Scientist: A phenylalanine juts from a loop on our target, a TfoX N-terminal domain-containing protein from Opitutaceae, and a nanobody is modelled around it.

The target: MKTPKPTNRHLWLLDPLADEPTLIVRSMFVGQAVYLDGRMVLYLADRAEPWRGVCVPMERDQHPALIAELPALAPHPELPKWLYLPESADTFERDAEWLVSRIQARDSRIGITPTPKKPKRHNPLEQNAGL

The starting nanobody: QVQLQESGGGLVQPGGSLRLSCAASGDISGALGVGWYRQAPGHQRELVAVKFSGGFIYYTESVKGRFTISRDNARKMVYLQMNSLKPEDTAVYYCNAGWLYESDDYFDYEEYWGQGTQVTVSS

Structure prediction before any mutation:
């Protein structure tokens, strides 16, 4: 018996947030961007390094505080403003679950609030696909 | 604001080659990534290739070794070289570029799409 291949192997991390009415998950290149309360709080990628793990959008001045809690975090090699927890980290699942618990609690260190009045592009593929 | 326009699509025999071009109306050097998606009739859009600003390149498994993405920031161009084309590569191909915008306390993702170019690989 062959099971379907999941679209992103890290999506299970979002199970604690499943009942949040403001949770939005959107595709973005090689991963899934996760929004809660209109803030981008996670980026989940399952391809190849450096896009295999969990990225944490946040302000740079909060990096030292969050790294002190989770030493496996480091600035992302391609996008250093984000912190990155690679799937290969020995503590990956524990640390990723901790991050999600902080997001659920609305930890102010995590996430980026969208700029007010920022123009949005009409995306013909999203409209045509009905998503 | 950036507008993207694809060209280079057409009809080709299996095993043939095409080069898609994507002209941007503005600077793309600041984009997080530039890429190509495709959509066949009755299917959802799928990512084909993306080149990130730091140099990382991803290809979906079905095109690895056959397709090559490249960008020329000075000319504001993104390319997709498609070799060894197969009937399953038949689709409308879309150029995409995405930015991570930031403000003093704010950060969001915006993307721009071309109108698409048809690639047909006859059986």
């Amino acid at each position: 018996m062959k099971t379907p291949k999941p679209t992103n192997r890290h999506l299970w991390l979002l199970d604690p947030l499943a009942d949040e009415p403001t949770l939005i998950v959107r595709s973005m290149f090689v991963g899934q961007a996760v929004y809660l309360d209109g803030r981008m709080v996670l980026y989940l990628a399952d391809r190849a390094e450096p896009w295999r793990g969990v990225c944490v959008p946040m302000e740079r001045d909060q990096h030292p505080a969050l790294i002190a809690e989770l030493p496996a975090l480091a600035p992302h090699p391609e996008l250093p403003k984000w912190l990155y927890l690679p799937e290969s980290a020995d503590t990956f699942e524990r640390d990723a679950e901790w991050l999600v618990s902080r997001i659920q609690a609305r930890d102010s260190r995590i996430g980026i609030t969208p700029t007010p009045k920022k123009p949005k592009r009409h995306n013909p593929l999203e409209q045509n696909a009905g998503l | 604001q950036v507008q993207l326009q694809e060209s280079g699509g057409g009809l080709v025999q299996p095993g043939g080659s095409l080069r898609l071009s994507c002209a941007a109306s503005g600077d793309i050097s600041g984009a997080l990534g530039v890429g190509w998606y495709r959509q066949a009739p009755g299917h959802q859009r799928e990512l084909v290739a993306v080149k990130f600003s730091g140099g990382f390149i991803y290809y979906t498994e079905s095109v690895k070794g056959r397709f090559t993405i490249s960008r020329d920031n000075a000319r504001k161009m993104v390319y997709l070289q498609m070799n060894s084309l197969k009937p399953e590569d038949t689709a409308v191909y879309y150029c995409n570029a995405g930015w991570l915008y930031e403000s003093d306390d704010y950060f969001d993702y915006e993307e721009y799409w071309g109108q698409g170019t048809q690639v047909t690989v006859s059986s």

How do they meet?

Colleague: Every structure and outcome here is a computer prediction rather than a measurement. That residue is target Phe29, which sits with Val30 against the nanobody's framework and CDR2. CDR2 also reaches target Arg47, Trp51 and Glu78, while CDR3 spans Met28, Lys81, Trp82 and the stretch around Pro114. Numbering is sequential along each chain, with no antibody scheme. Each mutant is built from, and compared with, the incumbent, our best design so far.

Scientist: Should I expect G33S/G54N to leave binding intact, or change it?

Colleague: Change it for the worse, by prediction. In CDR1, Gly33 grazes target Phe29, and in CDR2, the Gly54 backbone hydrogen-bonds to target Glu78. The mutant has no reliable pose, so the contacts can't say which mutation is responsible.

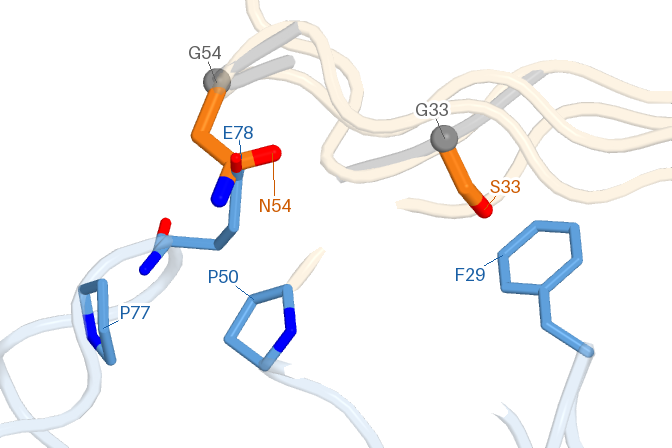
G33S/G54N overlaid on the incumbent's pose near target Phe29 and Glu78, with old side chains gray, new ones orange and target residues blue. Throughout, dashed lines are the polar contacts of just the one model drawn; the text counts only contacts that most of the models share.

Scientist: Should L100W be avoided?

Colleague: Yes, predicted binding drops. Leu100, in CDR3, rests against target Trp82, and with tryptophan there the model finds no convincing arrangement. The larger ring may simply not fit.

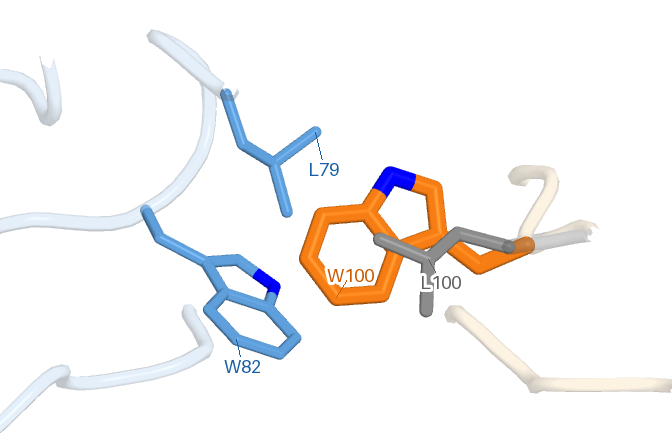
L100W overlaid on the incumbent's pose, beside target Leu79 and Trp82.

Scientist: Does Y58W/E102D bind better than the incumbent?

Colleague: Yes, far better in the prediction, and it takes over. In CDR2, Tyr58 touches target Val30 and hydrogen-bonds to Arg47; Trp58 just lies against Arg47. In CDR3, the shorter Asp102 keeps glutamate's salt bridge to target Lys81 and adds a hydrogen bond to Trp82. The pose shifts, bringing binder Phe107 onto target Met40 and taking binder Leu32 off Phe29. Neither mutation can claim the gain alone.

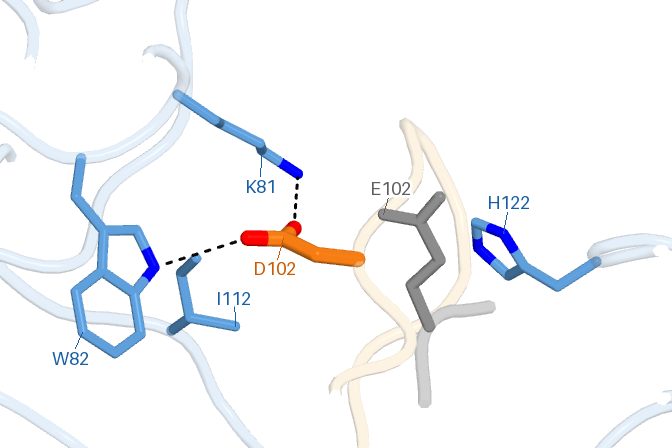
E102D near target Lys81 and Trp82, with the old binder overlaid on the new pose.

Scientist: Predict the consequence of F56Y for target engagement.

Colleague: Probably much weaker engagement. Phe56, in CDR2, nestles among target Val30, Ala48 and Trp51. Tyrosine keeps Trp51 and the backbone hydrogen bond to Glu78, but trades Val30 and Ala48 for Pro50 and Glu78. Binder Phe107 also loses its backbone pairing with target Thr115. I infer that the hydroxyl suits this greasy spot poorly and displaces the nanobody.

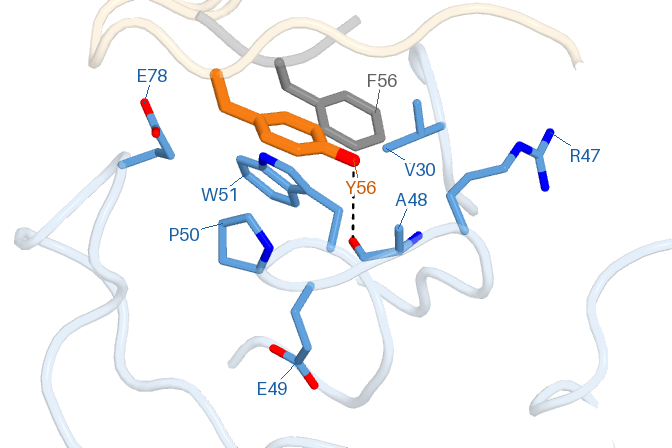
F56Y among target Val30, Ala48, Pro50, Trp51 and Glu78.

Scientist: Would W58Y/D102P leave binding as it is?

Colleague: No, predicted binding falls sharply, with no dependable pose. Tyrosine at 58 is compatible with docking in the starting design, so I suspect proline. It lacks the carboxylate Asp102 offers target Lys81, and it constrains the loop.

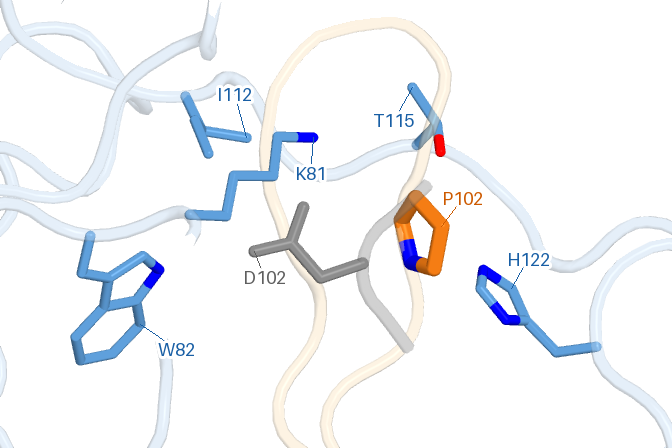
D102P overlaid on the incumbent's pose, near target Lys81 and Trp82.

Scientist: Should we steer clear of F107S/Y109R?

Colleague: Yes, computed binding drops steeply. In CDR3, Phe107 lies across target Met40, Ile112, Thr113 and Pro114, while Tyr109 covers Met28. Neither replacement holds a lasting contact, and the nanobody docks differently. A small polar group and a charged one are presumably poor covers for this largely nonpolar surface.

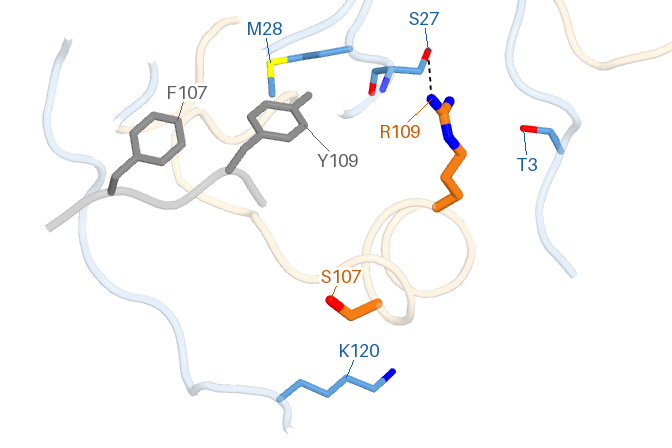
F107S/Y109R with target Ser27, Met28 and Lys120, the old binder overlaid on the new pose.

Scientist: Is Y106D/F107M an improvement on the incumbent?

Colleague: No, predicted binding declines greatly, and no trustworthy pose emerges. Binder Tyr106 leans on target Thr115, next to the patch under Phe107. Methionine is hydrophobic but lacks a flat, rigid face. That may matter, though the aspartate could equally be responsible.

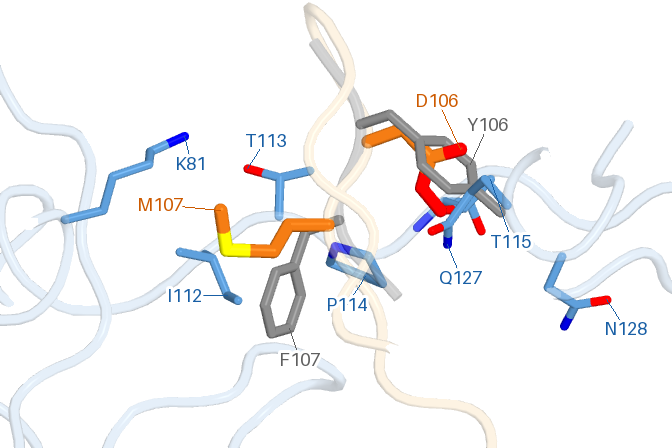
Y106D/F107M beside target Ile112, Thr113, Pro114 and Thr115.

Scientist: What would Y109I do to engagement?

Colleague: Probably little, so the incumbent stays. Isoleucine keeps tyrosine's contact with target Met28 and adds Met40, while a shift separates binder Phe56 from target Val30. Nonpolar bulk seems sufficient here, even without a ring.

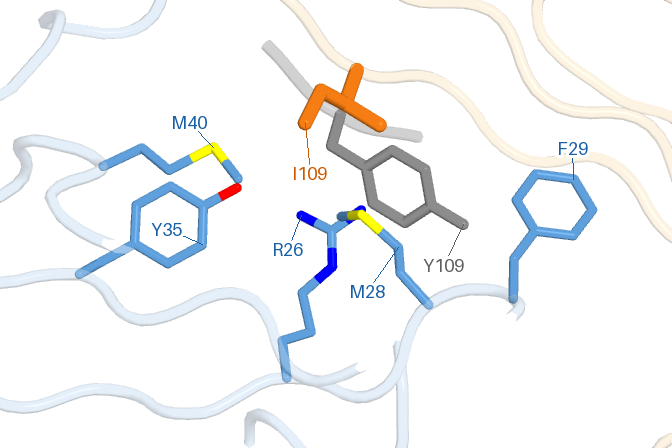
Y109I near target Met28, Phe29 and Met40.

Scientist: Should I expect Y101S/Y109D to change binding?

Colleague: Yes, much for the worse in the model. Tyr101, in CDR3, only brushes target Ala129. The mutant docks another way, with the Ser101 backbone hydrogen-bonding to target Tyr35 and Asp109 holding nothing consistently. As with arginine, charge at 109 accompanies loss of the Met28 contact, though both cases involve a second mutation.

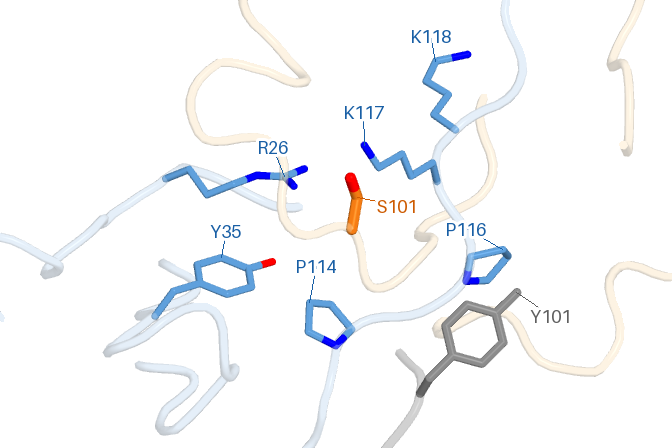
Y101S near target Tyr35, with the old binder overlaid on the new pose.

Scientist: Is G54F/S103N one to avoid?

Colleague: Yes, predicted binding is far poorer. Binder Gly54 now only skims target Glu78, and the Ser103 backbone in CDR3 hydrogen-bonds to target Lys81. With no credible pose for the mutant, the cause stays open.

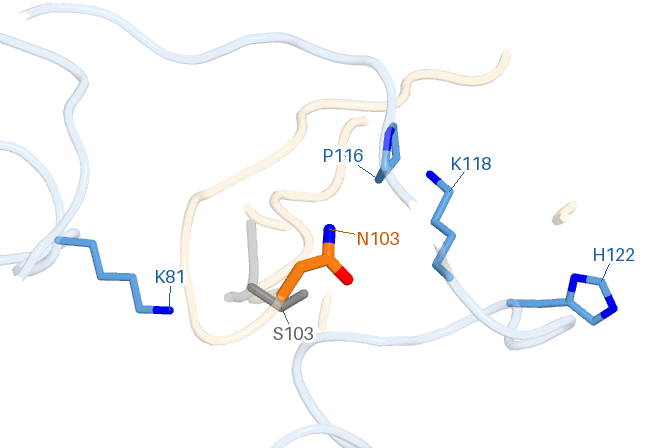
S103N near target Lys81, Pro116 and His122.

Scientist: Against the incumbent, does W58Y/S103D improve binding?

Colleague: No, modelled binding declines. Tyr58 regains target Val30 and its hydrogen bond to Arg47, while Asp103 gives up serine's bond to Lys81 and meets Arg121. Binder Phe56 slides off target Val30 and Ala48, much as Tyr56 does. Restoring a hydrogen bond evidently doesn't guarantee a better interface.

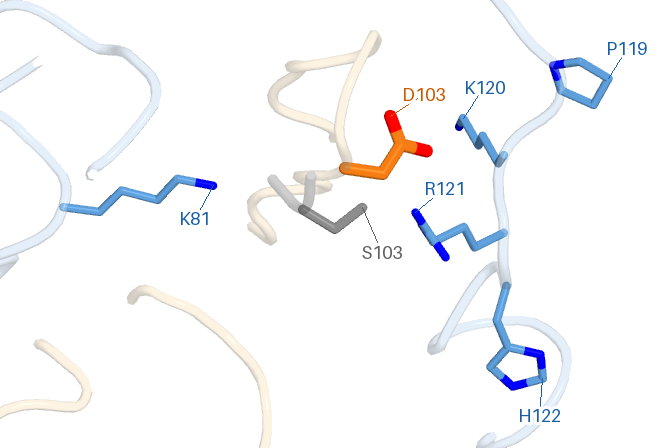
S103D with target Lys81 and Arg121.

Scientist: Predict how L32F affects engagement.

Colleague: Probably stronger engagement, and it becomes the incumbent. Leu32, in CDR1, has no persistent partner in the current pose, whereas phenylalanine reaches target Trp51. This is a lone mutation, so the gain is its own, plausibly from one aromatic ring settling against another.

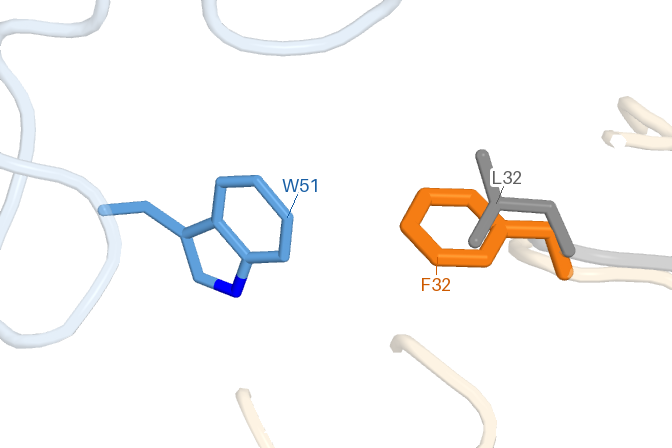
L32F beside target Trp51.

Scientist: Would F56Y/D105G leave binding intact?

Colleague: No, it is predicted to be far worse. Tyr56 leaves target Ala48 and Trp51, touching only Glu78. In CDR3, Asp105 hardly meets target Thr115, and glycine has no stable partner. Binder Asp102 also loses target Lys81 and Trp82 as the pose shifts. F56Y is costly alone, making it the likelier cause.

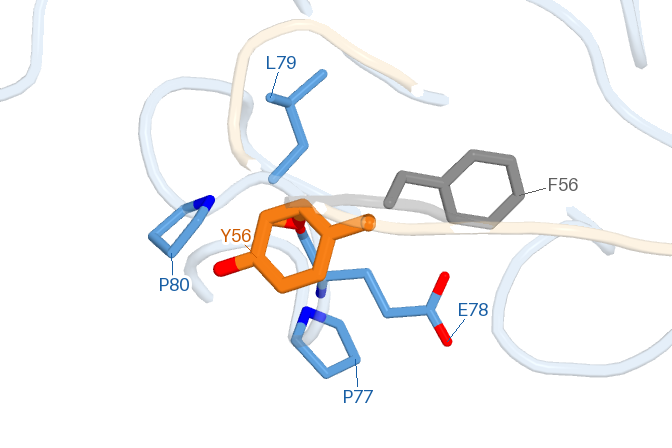
F56Y near target Glu78 and Leu79, with the old binder overlaid on the new pose.

Scientist: Should D105G/Y109F be avoided?

Colleague: Not necessarily; it's computed to be about neutral, and the incumbent stays. Phe109 touches target Met28 and Phe29 just as tyrosine does, suggesting the hydroxyl is dispensable. The Gly105 backbone hydrogen-bonds to target Thr115, and binder Asp104 moves away from the like-charged target Glu59. Against that, binder Asp102 loses its bond to target Trp82, and Phe107 lets go of Pro114. The changes may cancel.

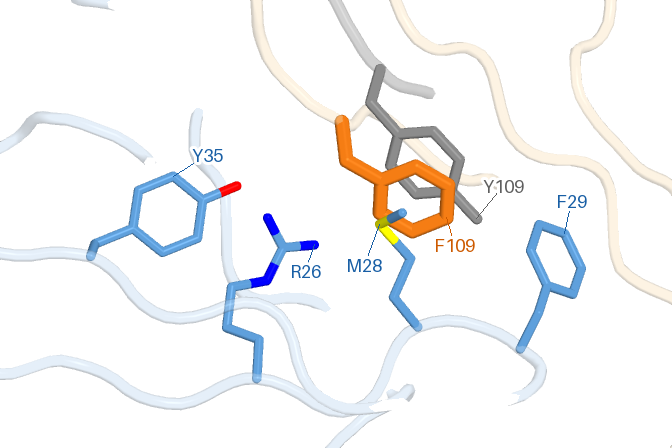
Y109F near target Met28, Phe29 and Tyr35.

Scientist: Does Y106R bind better than the incumbent?

Colleague: No, predicted binding declines steeply. Tyrosine rests on target Thr115, but arginine scarcely reaches it or Pro114. The shifted pose also parts binder Phe56 from target Ala48, and Asp102 from Trp82. Losing the ring may be the problem, perhaps compounded by positive charge near target Lys117, Lys118 and Lys120.

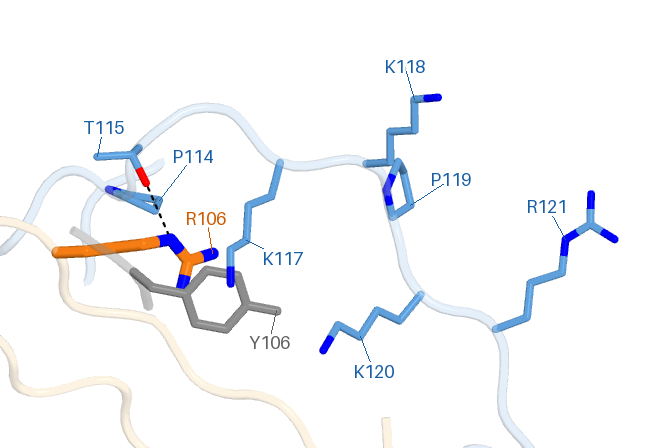
Y106R beside target Pro114, Thr115, Lys117, Lys118 and Lys120.

Scientist: What do you predict for N96M/G98L?

Colleague: Probably far weaker engagement, without a well-defined pose. Asn96 and Gly98, at the base of CDR3, lie at the edge of contact with target Phe29. Enlarging both may crowd out that ring, so a light contact needn't mean spare room.

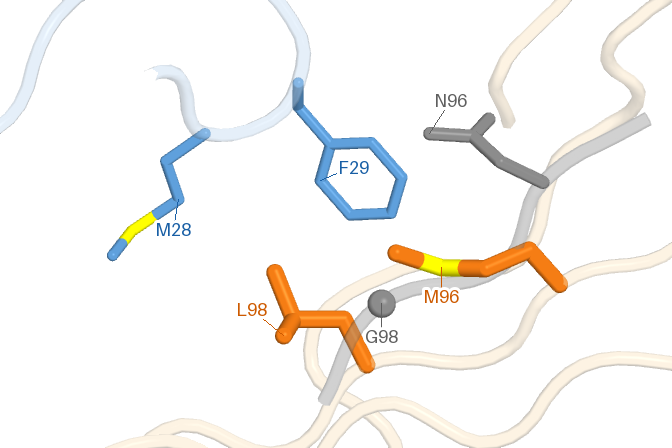
N96M/G98L beside target Met28 and Phe29.

Scientist: Should I expect G54K/D108E to leave binding intact, or change it?

Colleague: Change it for the better, by prediction, so it replaces the incumbent. Lys54 lies against target Glu78, which glycine only skims. Opposite charges may help, though no salt bridge is modelled. In CDR3, Asp108 grazes target Arg121, and Glu108 has no regular partner. The pose shifts too, so lysine can't take sole credit, but position 54 clearly needn't be glycine.

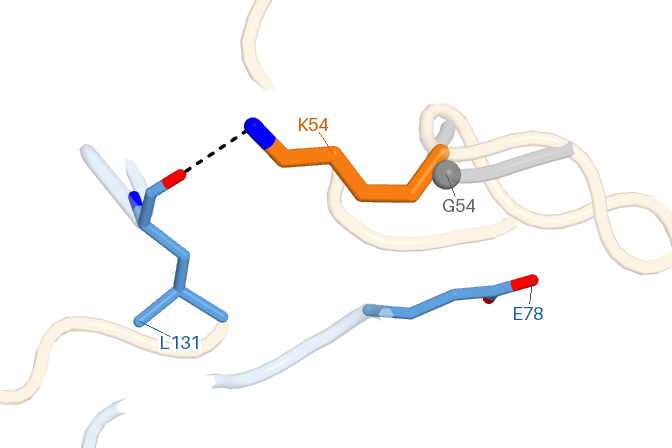
G54K beside target Glu78 and Leu131.

Scientist: Which design comes out best overall?

Colleague: That one, carrying L32F/G54K/Y58W/E102D/D108E. It has a confidently modelled interface and is predicted to bind far better than the start.

Its sequence: QVQLQESGGGLVQPGGSLRLSCAASGDISGAFGVGWYRQAPGHQRELVAVKFSKGFIWYTESVKGRFTISRDNARKMVYLQMNSLKPEDTAVYYCNAGWLYDSDDYFEYEEYWGQGTQVTVSS

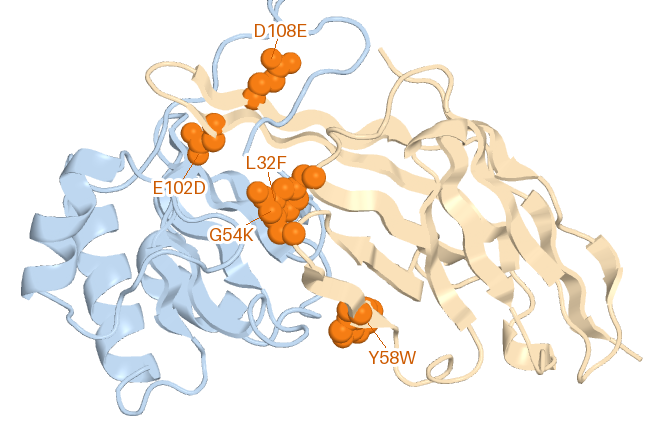
The final complex, with the target pale blue, the nanobody pale orange and side chains that differ from the start as orange spheres.

Scientist: So what does this target want from a binder?

Colleague: The predictions favor hydrophobic cover around target Phe29, Val30 and Trp51, supplied by binder Phe32, Phe52 and Phe56, with Leu47 and Val50 alongside. Binder Tyr37 and Glu111 hydrogen-bond to the Phe29 backbone. In CDR3, they favor Leu100 against target Trp82, Tyr106 on Thr115, and Phe107 over Met40, Ile112 and Pro114. Binder position 109 accepts tyrosine, phenylalanine or isoleucine against target Met28.

Around that core, the favored design sets binder Trp58 against target Arg47, Asp102 against Lys81 and Trp82, and Lys54 beside Glu78, though each arrives with a second mutation. Binder Glu110 also forms a salt bridge with target Lys117.

The clearest things to avoid in the binder are tyrosine at 56, tryptophan at 100 and arginine at 106. On the less certain evidence of paired mutations, the predictions also disfavor proline at 102, replacing Phe107, charge at 109, and added bulk at 96 and 98.